# Tuning a Nanobody Against Ribosomal Protein uL22

Target, bacterial large ribosomal subunit protein uL22: MPYPSTHRFARIAPRKARLVADMIRGLPVDEAMTALQFSPKRAAWYYKAVLKTAIANAEEADADLSRLFVQESRADEGPTMKRFQPKDRGRAHPIMKRSSHLHIVLDERN

Starting binder, a nanobody: QVQLQESGGGLVQAGGSLRLSCAASGSVSSDAVMGWYRQAPGKQREFVAISFEGIAVYAGSVKGRFTISRDNAKNTVYLQMNSLEPEDTAVYYCNVKQEGAEYWGQGTQVTVSA

The two are predicted to dock like this:
């Protein structure tokens, strides 16, 4: 039985998030957690939280945690905010603040 | 556009060692996740090891016996398999993940006799 979890509006660009999503896809949950704990990537903090929530949901449903693995891990593009910062002579320069929706689905290995 | 070629499989006695190689052709990013999975007859494919930006992660069943390494100049990932047991018998697949895409090799057979 699949156990999804989502973190919407993470302040990480989707391309950056996908590096971490790729890392954990296909791993058992204990190995995925280990990989996230040692990763220096900013997105690892977000995926650690998403993974913990999915594990908690599976545990509440009495899943066999020893058989759980990351079936799906992805980042979808979220809203992009255009911001302006004062720079030369008060003229604003546009900066783009990207966001992501981070998804994990856990399943039990047969 | 990544093509993977495994080599180094074969028959070995329990307690022996093998070294698998996987050469990637095409455009492989230094950010790519390279790794190994295996599938025994009648079982689902299972995780063995990955290498990602200097981090190595192993399945519990192979920790201490297997070592993954990576040569970025050759776009090649290796799996050194020591202290092999009959339960390690499987087809071993190279896997590369980058930019949300996933690529698999054709696999190399490893058979460990008692």
């Amino acid at each position: 039985m699949p156990y999804p979890s989502t973190h919407r509006f993470a302040r990480i660009a989707p391309r950056k998030a996908r590096l971490v999503a790729d890392m954990i896809r296909g791993l058992p949950v204990d190995e995925a957690m280990t990989a996230l704990q040692f990763s220096p990537k900013r997105a690892a903090w977000y995926y650690k939280a998403v993974l913990k929530t999915a594990i908690a949901n599976a545990e509440e449903a009495d899943a066999d945690l020893s058989r759980l693995f990351v079936q799906e891990s992805r980042a979808d593009e979220g809203p992009t905010m255009k911001r302006f910062q004062p720079k030369d002579r008060g003229r604003a320069h546009p900066i783009m603040k990207r966001s992501s929706h981070l998804h994990i689905v856990l399943d039990e290995r047969n | 556009q990544v093509q993977l070629q495994e080599s180094g499989g074969g028959l070995v006695q329990a307690g022996g060692s093998l070294r698998l190689s996987c050469a990637a052709s095409g455009s492989v990013s230094s950010d790519a996740v390279m790794g190994w999975y295996r599938q025994a007859p009648g079982k689902q494919r299972e995780f063995v090891a990955i290498s990602f930006e200097g981090i190595a992660v192993y399945a519990g069943s192979v920790k201490g016996r297997f070592t993954i390494s990576r040569d970025n100049a050759k776009n090649t990932v290796y799996l050194q398999m020591n202290s092999l047991e009959p339960e390690d018998t499987a087809v071993y697949y190279c896997n590369v993940k980058q930019e949300g895409a996933e690529y698999w090799g054709q696999g190399t057979q490893v058979t460990v006799s008692a």

Every structure and every effect on binding described here is computed, not measured; whether any of these designs really binds is unknown. Residues are numbered sequentially along each chain, not by an antibody scheme.

The site on uL22 combines a greasy patch with charged surroundings. Helix residues L19, M23, A35 and F38 offer nonpolar surface, while D22 and E31 bring negative charge and R18 brings positive charge. Nearby loops add R25, G26, L27, P28, S39 and K41, and the chain's end contributes R109 and N110.

In the starting model, the binder's CDR2 covers much of the greasy patch, with F52 on L19 and M23. CDR3 reaches D22 and R25, and the framework residues Q44, R45 and F47 hold the edge. Each step below is compared with the parent sequence, meaning the best design so far.

## Step 1: Q98R

Q: What happens when Q98, in the binder's CDR3, becomes arginine?

A: Q98R is expected to reduce affinity greatly, so the parent sequence stays as it is. Q98 makes only marginal contact with the target's D22, and the model finds no reliable placement for the variant. Arginine's positive charge might seem suited to D22, but its extra bulk may not fit here; the contacts alone don't settle the matter.

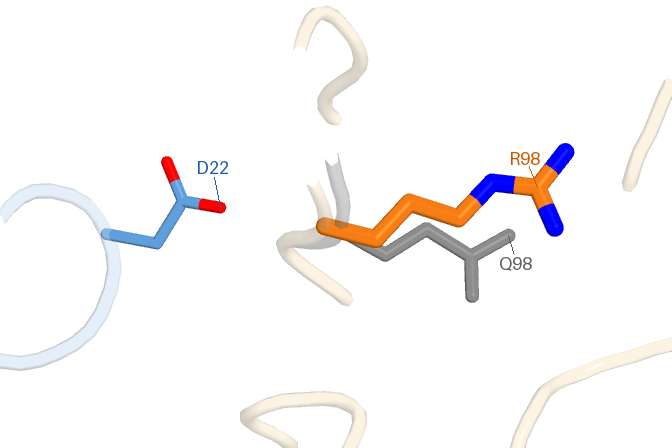
Q98R, with the old side chain in gray, the new one in orange and the target's D22 in blue, laid onto the earlier design's pose. Here and below, any dashes link polar atoms that lie close in one sampled model; some don't hold up in repeat predictions, and the text doesn't count them.

## Step 2: V57L

Q: How does the binder fare when V57, in CDR2, becomes the slightly larger leucine?

A: A large drop in affinity is predicted for V57L, and the change is not kept. In the parent sequence, V57 lies against the target's E31 and A35. With leucine, no dependable pose emerges. Both side chains are nonpolar, so the likelier problem is size: the extra carbon may crowd a snug spot.

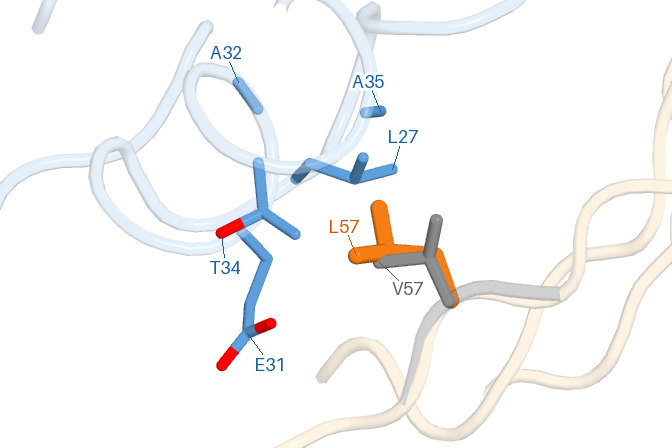
V57L laid onto the earlier design's pose, with the target's L27, E31, A32, T34 and A35.

## Step 3: E102D

Q: E102 sits late in CDR3. What does shortening it to aspartate do, with the charge unchanged?

A: E102D is expected to enhance affinity greatly, and it joins the parent sequence. E102 has no steady contact with the target, whereas D102 forms a salt bridge with the target's R25. The binder's Y37 also comes to rest on G26. The shorter acid probably suits the spacing to R25 better.

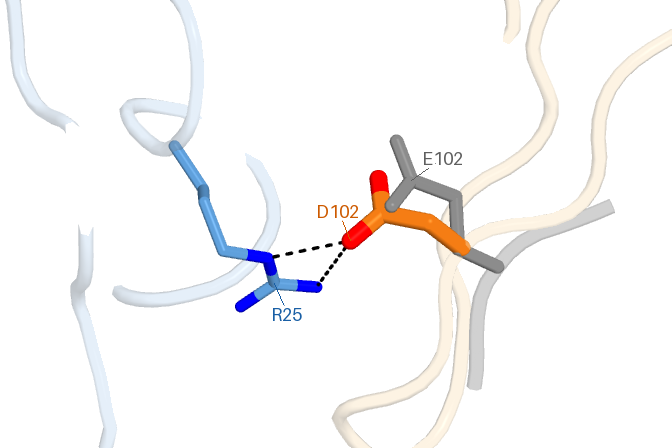
E102D, with the target's R25.

## Step 4: D31E

Q: What is the effect of lengthening D31, in CDR1, to glutamate?

A: This change is expected to enhance affinity, and D31E is carried forward. D31 rests on the target's L19; E31 keeps that contact and adds a salt bridge with R15. Elsewhere, Q44 now touches R109 and F52 touches K41. The longer acid plausibly helps by extending its charge as far as R15.

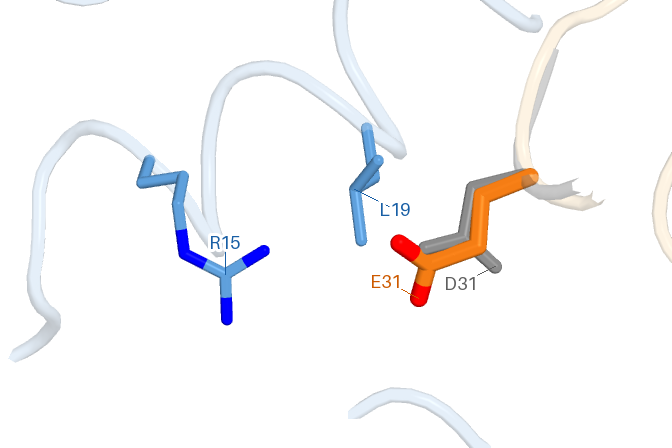
D31E, with the target's R15 and L19.

## Step 5: E31D, E53D and D102S

Q: Three changes arrive together: E31D in CDR1, E53D in CDR2 and D102S in CDR3. What is their joint effect?

A: Together they are expected to reduce affinity greatly, and none is kept. D31 still touches L19 but loses the salt bridge with R15, while D53 keeps the one with K41. S102, which has no charge, loses the salt bridge with R25. The whole pose shifts, and Y37 gives up its contacts with R25 and G26. Weaker charge pairing is a plausible cause, but the blame can't be divided among the three.

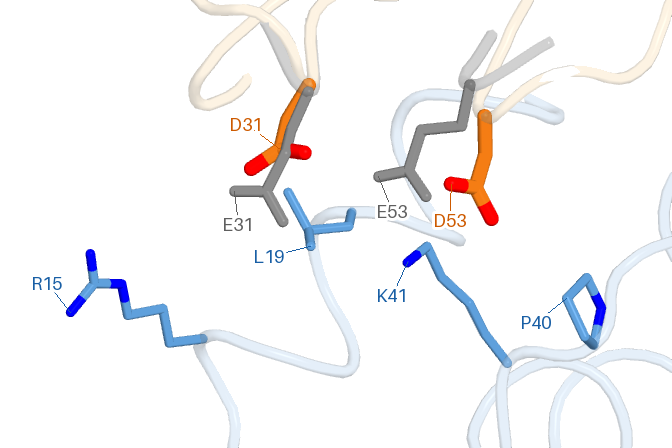
E31D and E53D, with the target's R15, L19, P40 and K41.

## Step 6: F52W

Q: Can the larger aromatic tryptophan stand in for F52, in the middle of CDR2?

A: F52W is expected to reduce affinity, so phenylalanine remains. F52 lies against the target's L19, M23 and K41; W52 keeps M23 and K41 but loses L19. V57 and G60 also lose their contacts with the target's E31. Tryptophan's extra size may push neighboring parts of CDR2 out of place.

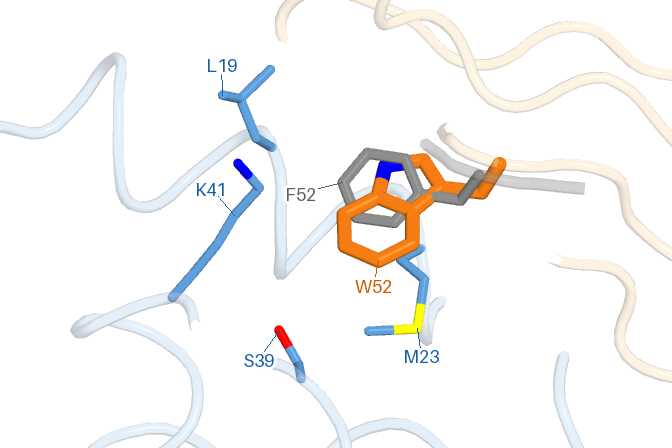
F52W, with the target's L19, M23, S39 and K41.

## Step 7: F52M

Q: What if the same F52 becomes methionine, which is flexible and nonpolar but not aromatic?

A: The predicted loss of affinity is large, and the parent sequence is unchanged. The contacts at stake are again L19, M23 and K41, and this time the model can't place the binder with confidence. Methionine is greasy too, so nonpolar character alone seems insufficient; a phenylalanine-sized ring may be what the spot needs.

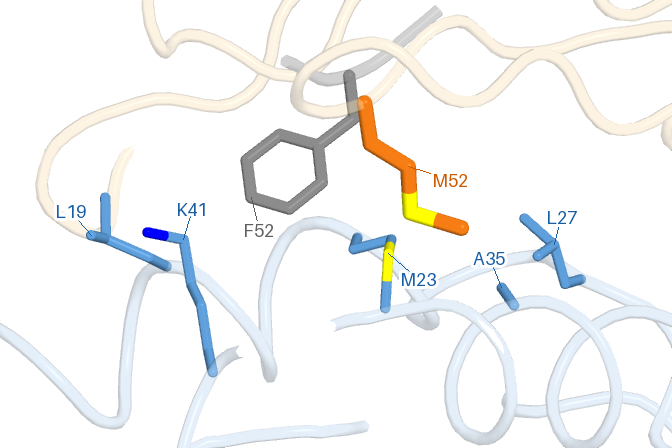
F52M laid onto the earlier design's pose, with the target's L19, M23, L27, A35 and K41.

## Step 8: S30D

Q: S30 neighbors E31 in CDR1. What does a negative charge do there?

A: Affinity is expected to stay about the same with S30D, and the change is not adopted. Neither S30 nor D30 makes a steady contact with the target, which fits the flat result: the side chain probably has little to interact with.

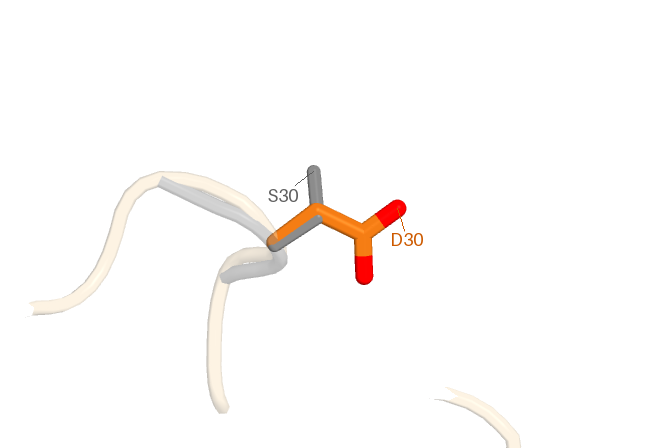
S30D, with no target residue close enough to be drawn.

## Step 9: A59K

Q: How does a long, positively charged lysine perform in place of A59, at the end of CDR2?

A: A59K is expected to reduce affinity, so alanine stays. Both A59 and K59 make only slight contact with the target's E31, and no salt bridge forms despite the opposite charges. F52 meanwhile loses its contact with K41. The larger side chain may disturb its surroundings, though these small differences explain the result only in part.

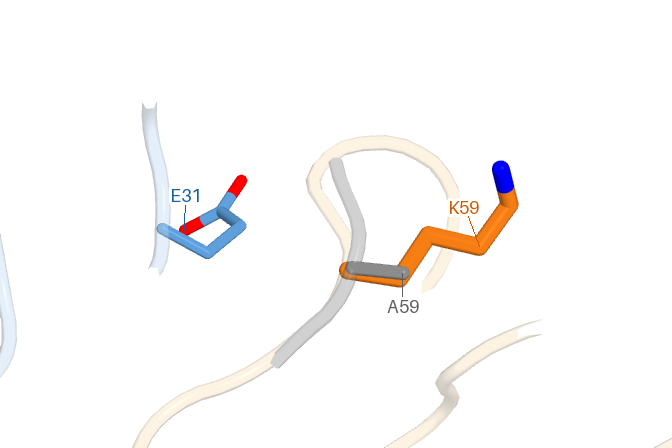
A59K, with the target's E31.

## Step 10: V33L

Q: V33 lies in CDR1. What does one more carbon do at this position?

A: V33L is expected to reduce affinity greatly, and valine is retained. V33 sits against the target's D22 and M23, but the leucine variant yields no trustworthy pose. Since the side chain stays nonpolar, limited room is the simplest inference.

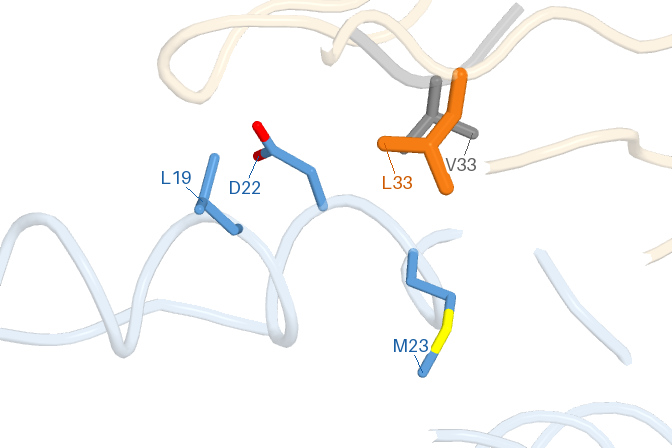
V33L, with the target's L19, D22 and M23.

## Step 11: G54T, A56L and E99D

Q: Another trio: G54T and A56L in CDR2, with E99D in CDR3. What do they do as a set?

A: The set is expected to enhance affinity, and all three changes enter the parent sequence. The contacts don't show why. Positions 54 and 56 have no steady target contact before or after, and residue 99 keeps its backbone hydrogen bond to D22. G60 even loses a backbone hydrogen bond to the target's E31. The benefit belongs to the group, not to any one member.

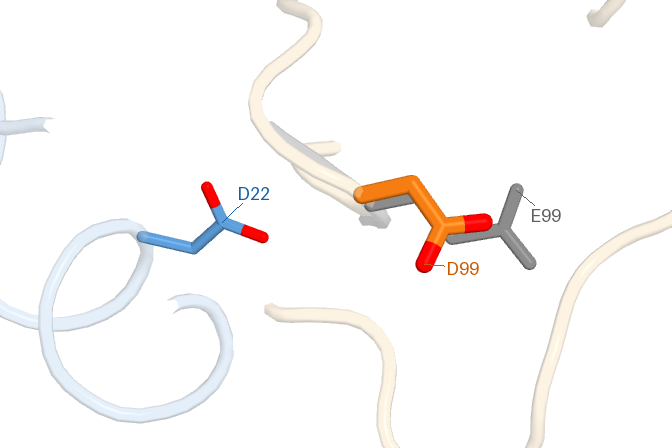
E99D, with the target's D22.

## Step 12: G100W

Q: What follows when G100, in CDR3, goes from no side chain to the largest one?

A: G100W is expected to reduce affinity greatly, and glycine stays. G100 makes a backbone hydrogen bond to the target's D22. W100 loses it and lies against R18 instead, while Y37 loses its contact with G26. The bulk of tryptophan probably prevents the close backbone approach.

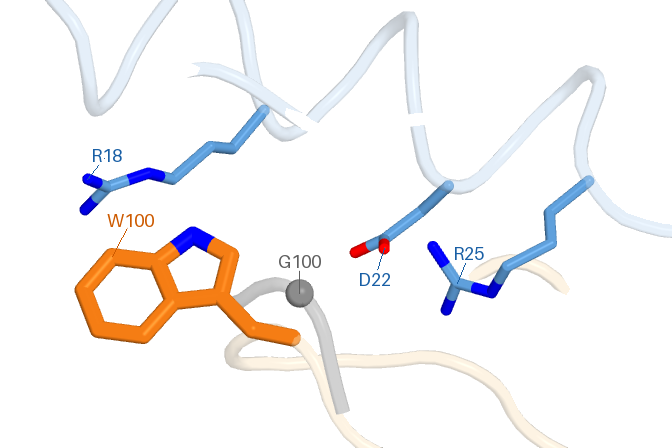
G100W, with the target's R18, D22 and R25.

## Step 13: K97E

Q: K97 opens this stretch of CDR3. What does reversing its charge do?

A: A large loss of affinity is predicted for K97E, which is not carried forward. K97 rests on the target's D22 and R25, and its side chain hydrogen-bonds to the backbone of R25. The glutamate variant has no reliable pose. A negative charge beside D22 would likely be repelled.

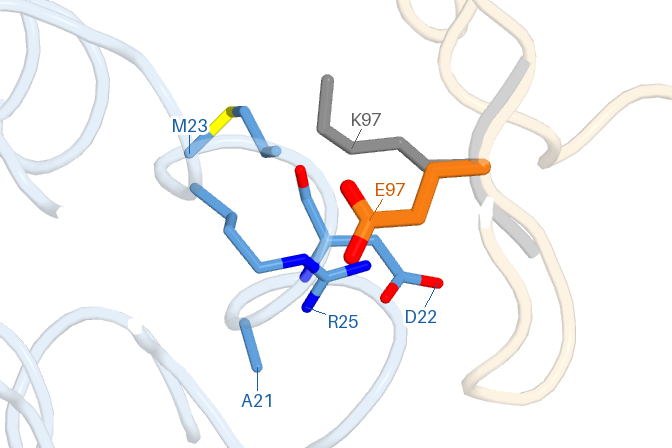
K97E laid onto the earlier design's pose, with the target's A21, D22, M23 and R25.

## Step 14: S30D

Q: S30D returns, now on the updated parent sequence. Does the new background matter?

A: Predicted affinity is again essentially unchanged, and serine stays. D30, like S30, has no steady target contact. G60 regains its backbone hydrogen bond to the target's E31, yet that brings no expected benefit. Position 30 seems to lie outside the working interface.

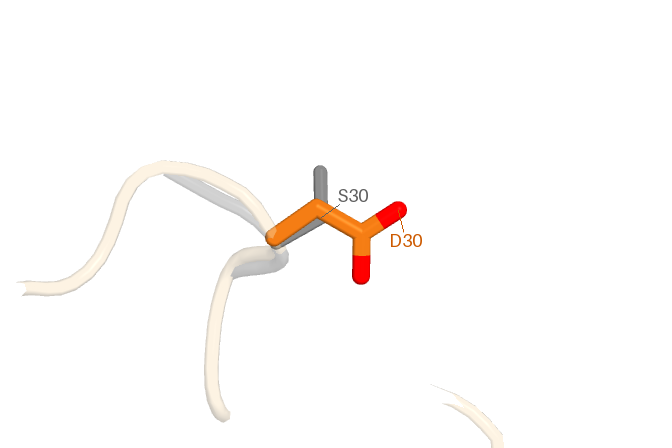
S30D in the updated design, with no target residue close enough to be drawn.

## Step 15: D102E

Q: What happens when D102, in CDR3, goes back to the longer glutamate?

A: D102E is expected to reduce affinity, so aspartate remains. D102's salt bridge with the target's R25 gives way to a marginal touch. Y37 loses G26, while V57 gains A35. As in step 3, the shorter acid appears to pair better with R25.

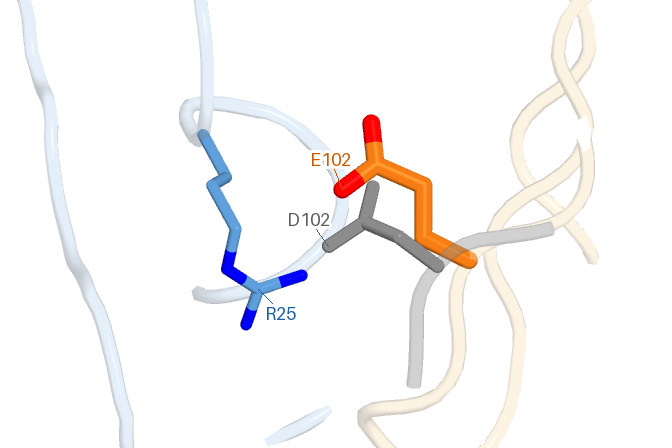
D102E, with the target's R25.

## Step 16: D99T

Q: Can uncharged threonine replace D99, in CDR3?

A: D99T is expected to reduce affinity greatly, and the parent sequence keeps its aspartate. D99 makes a backbone hydrogen bond to the target's D22; with threonine, the model gives no dependable pose. Losing the negative charge may matter, but the side chain has no listed contact that would prove it.

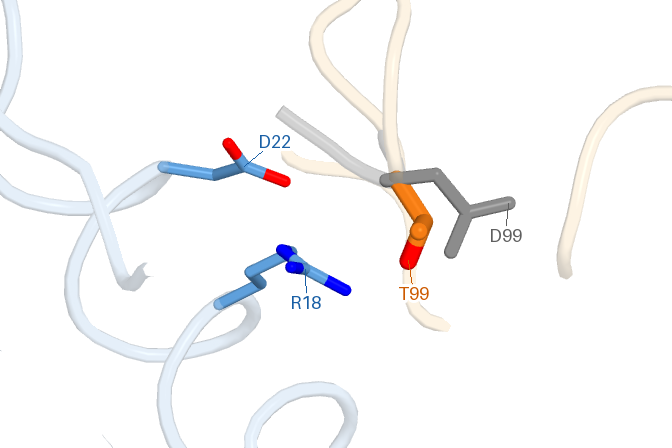
D99T laid onto the earlier design's pose, with the target's R18 and D22.

## Step 17: I55V

Q: What does trimming I55, in CDR2, to valine do?

A: I55V is expected to leave affinity about the same, and isoleucine stays. I55 touches the target's S39, while V55 touches M23, A35, F38 and S39, and V57 gains A35. The longer contact list brings no predicted gain. The two side chains are similar enough that either may serve.

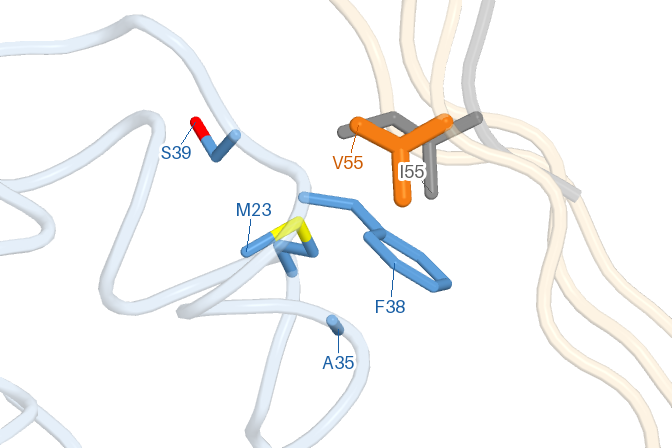
I55V, with the target's M23, A35, F38 and S39.

## The resulting design

The best design carries D31E, G54T, A56L, E99D and E102D, and its predicted affinity is far better than that of the starting binder.

Final binder: QVQLQESGGGLVQAGGSLRLSCAASGSVSSEAVMGWYRQAPGKQREFVAISFETILVYAGSVKGRFTISRDNAKNTVYLQMNSLEPEDTAVYYCNVKQDGADYWGQGTQVTVSA

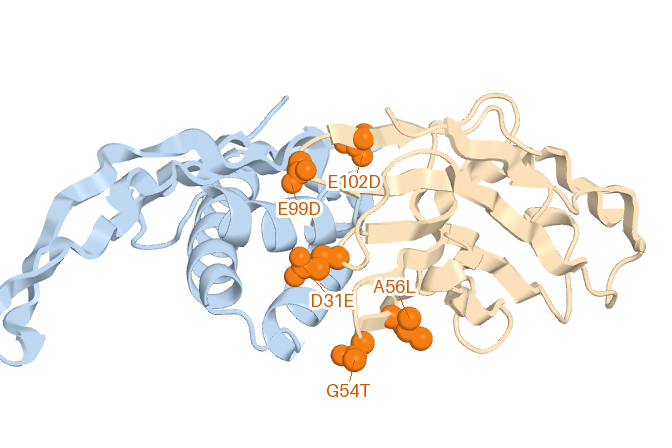
The whole final complex, with the target in pale blue, the binder in pale orange and the side chains that differ from the start as orange spheres.

## What this target wants from a binder

The predictions favor a compact, nonpolar center. F52 covers L19, M23 and K41, and neither a larger ring nor a flexible chain replaces it well. V33 and V57 are best left as valine, since leucine is predicted to cost a lot at both. Position 55 accepts isoleucine or valine.

Around that center, charge needs the right sign and length. Aspartate at 102 suits R25 better than glutamate does. Glutamate at 31 is favored over aspartate, although its salt bridge with R15 is absent from the final model, where it only touches L19. K97 should stay positive beside D22. An acid at 99 looks preferable to threonine, but the move from glutamate to aspartate there was only tested alongside G54T and A56L, so its own value is unknown.

Glycine at 100 lets the backbone meet D22, and bulk there is best avoided. The predictions also disfavor arginine at 98 and lysine at 59, while position 30 offers little either way. Framework residues Y37, Q44, R45, F47 and K63 also contact the target in the final model. None of them was varied, so keeping them is a sensible precaution, not a tested lesson.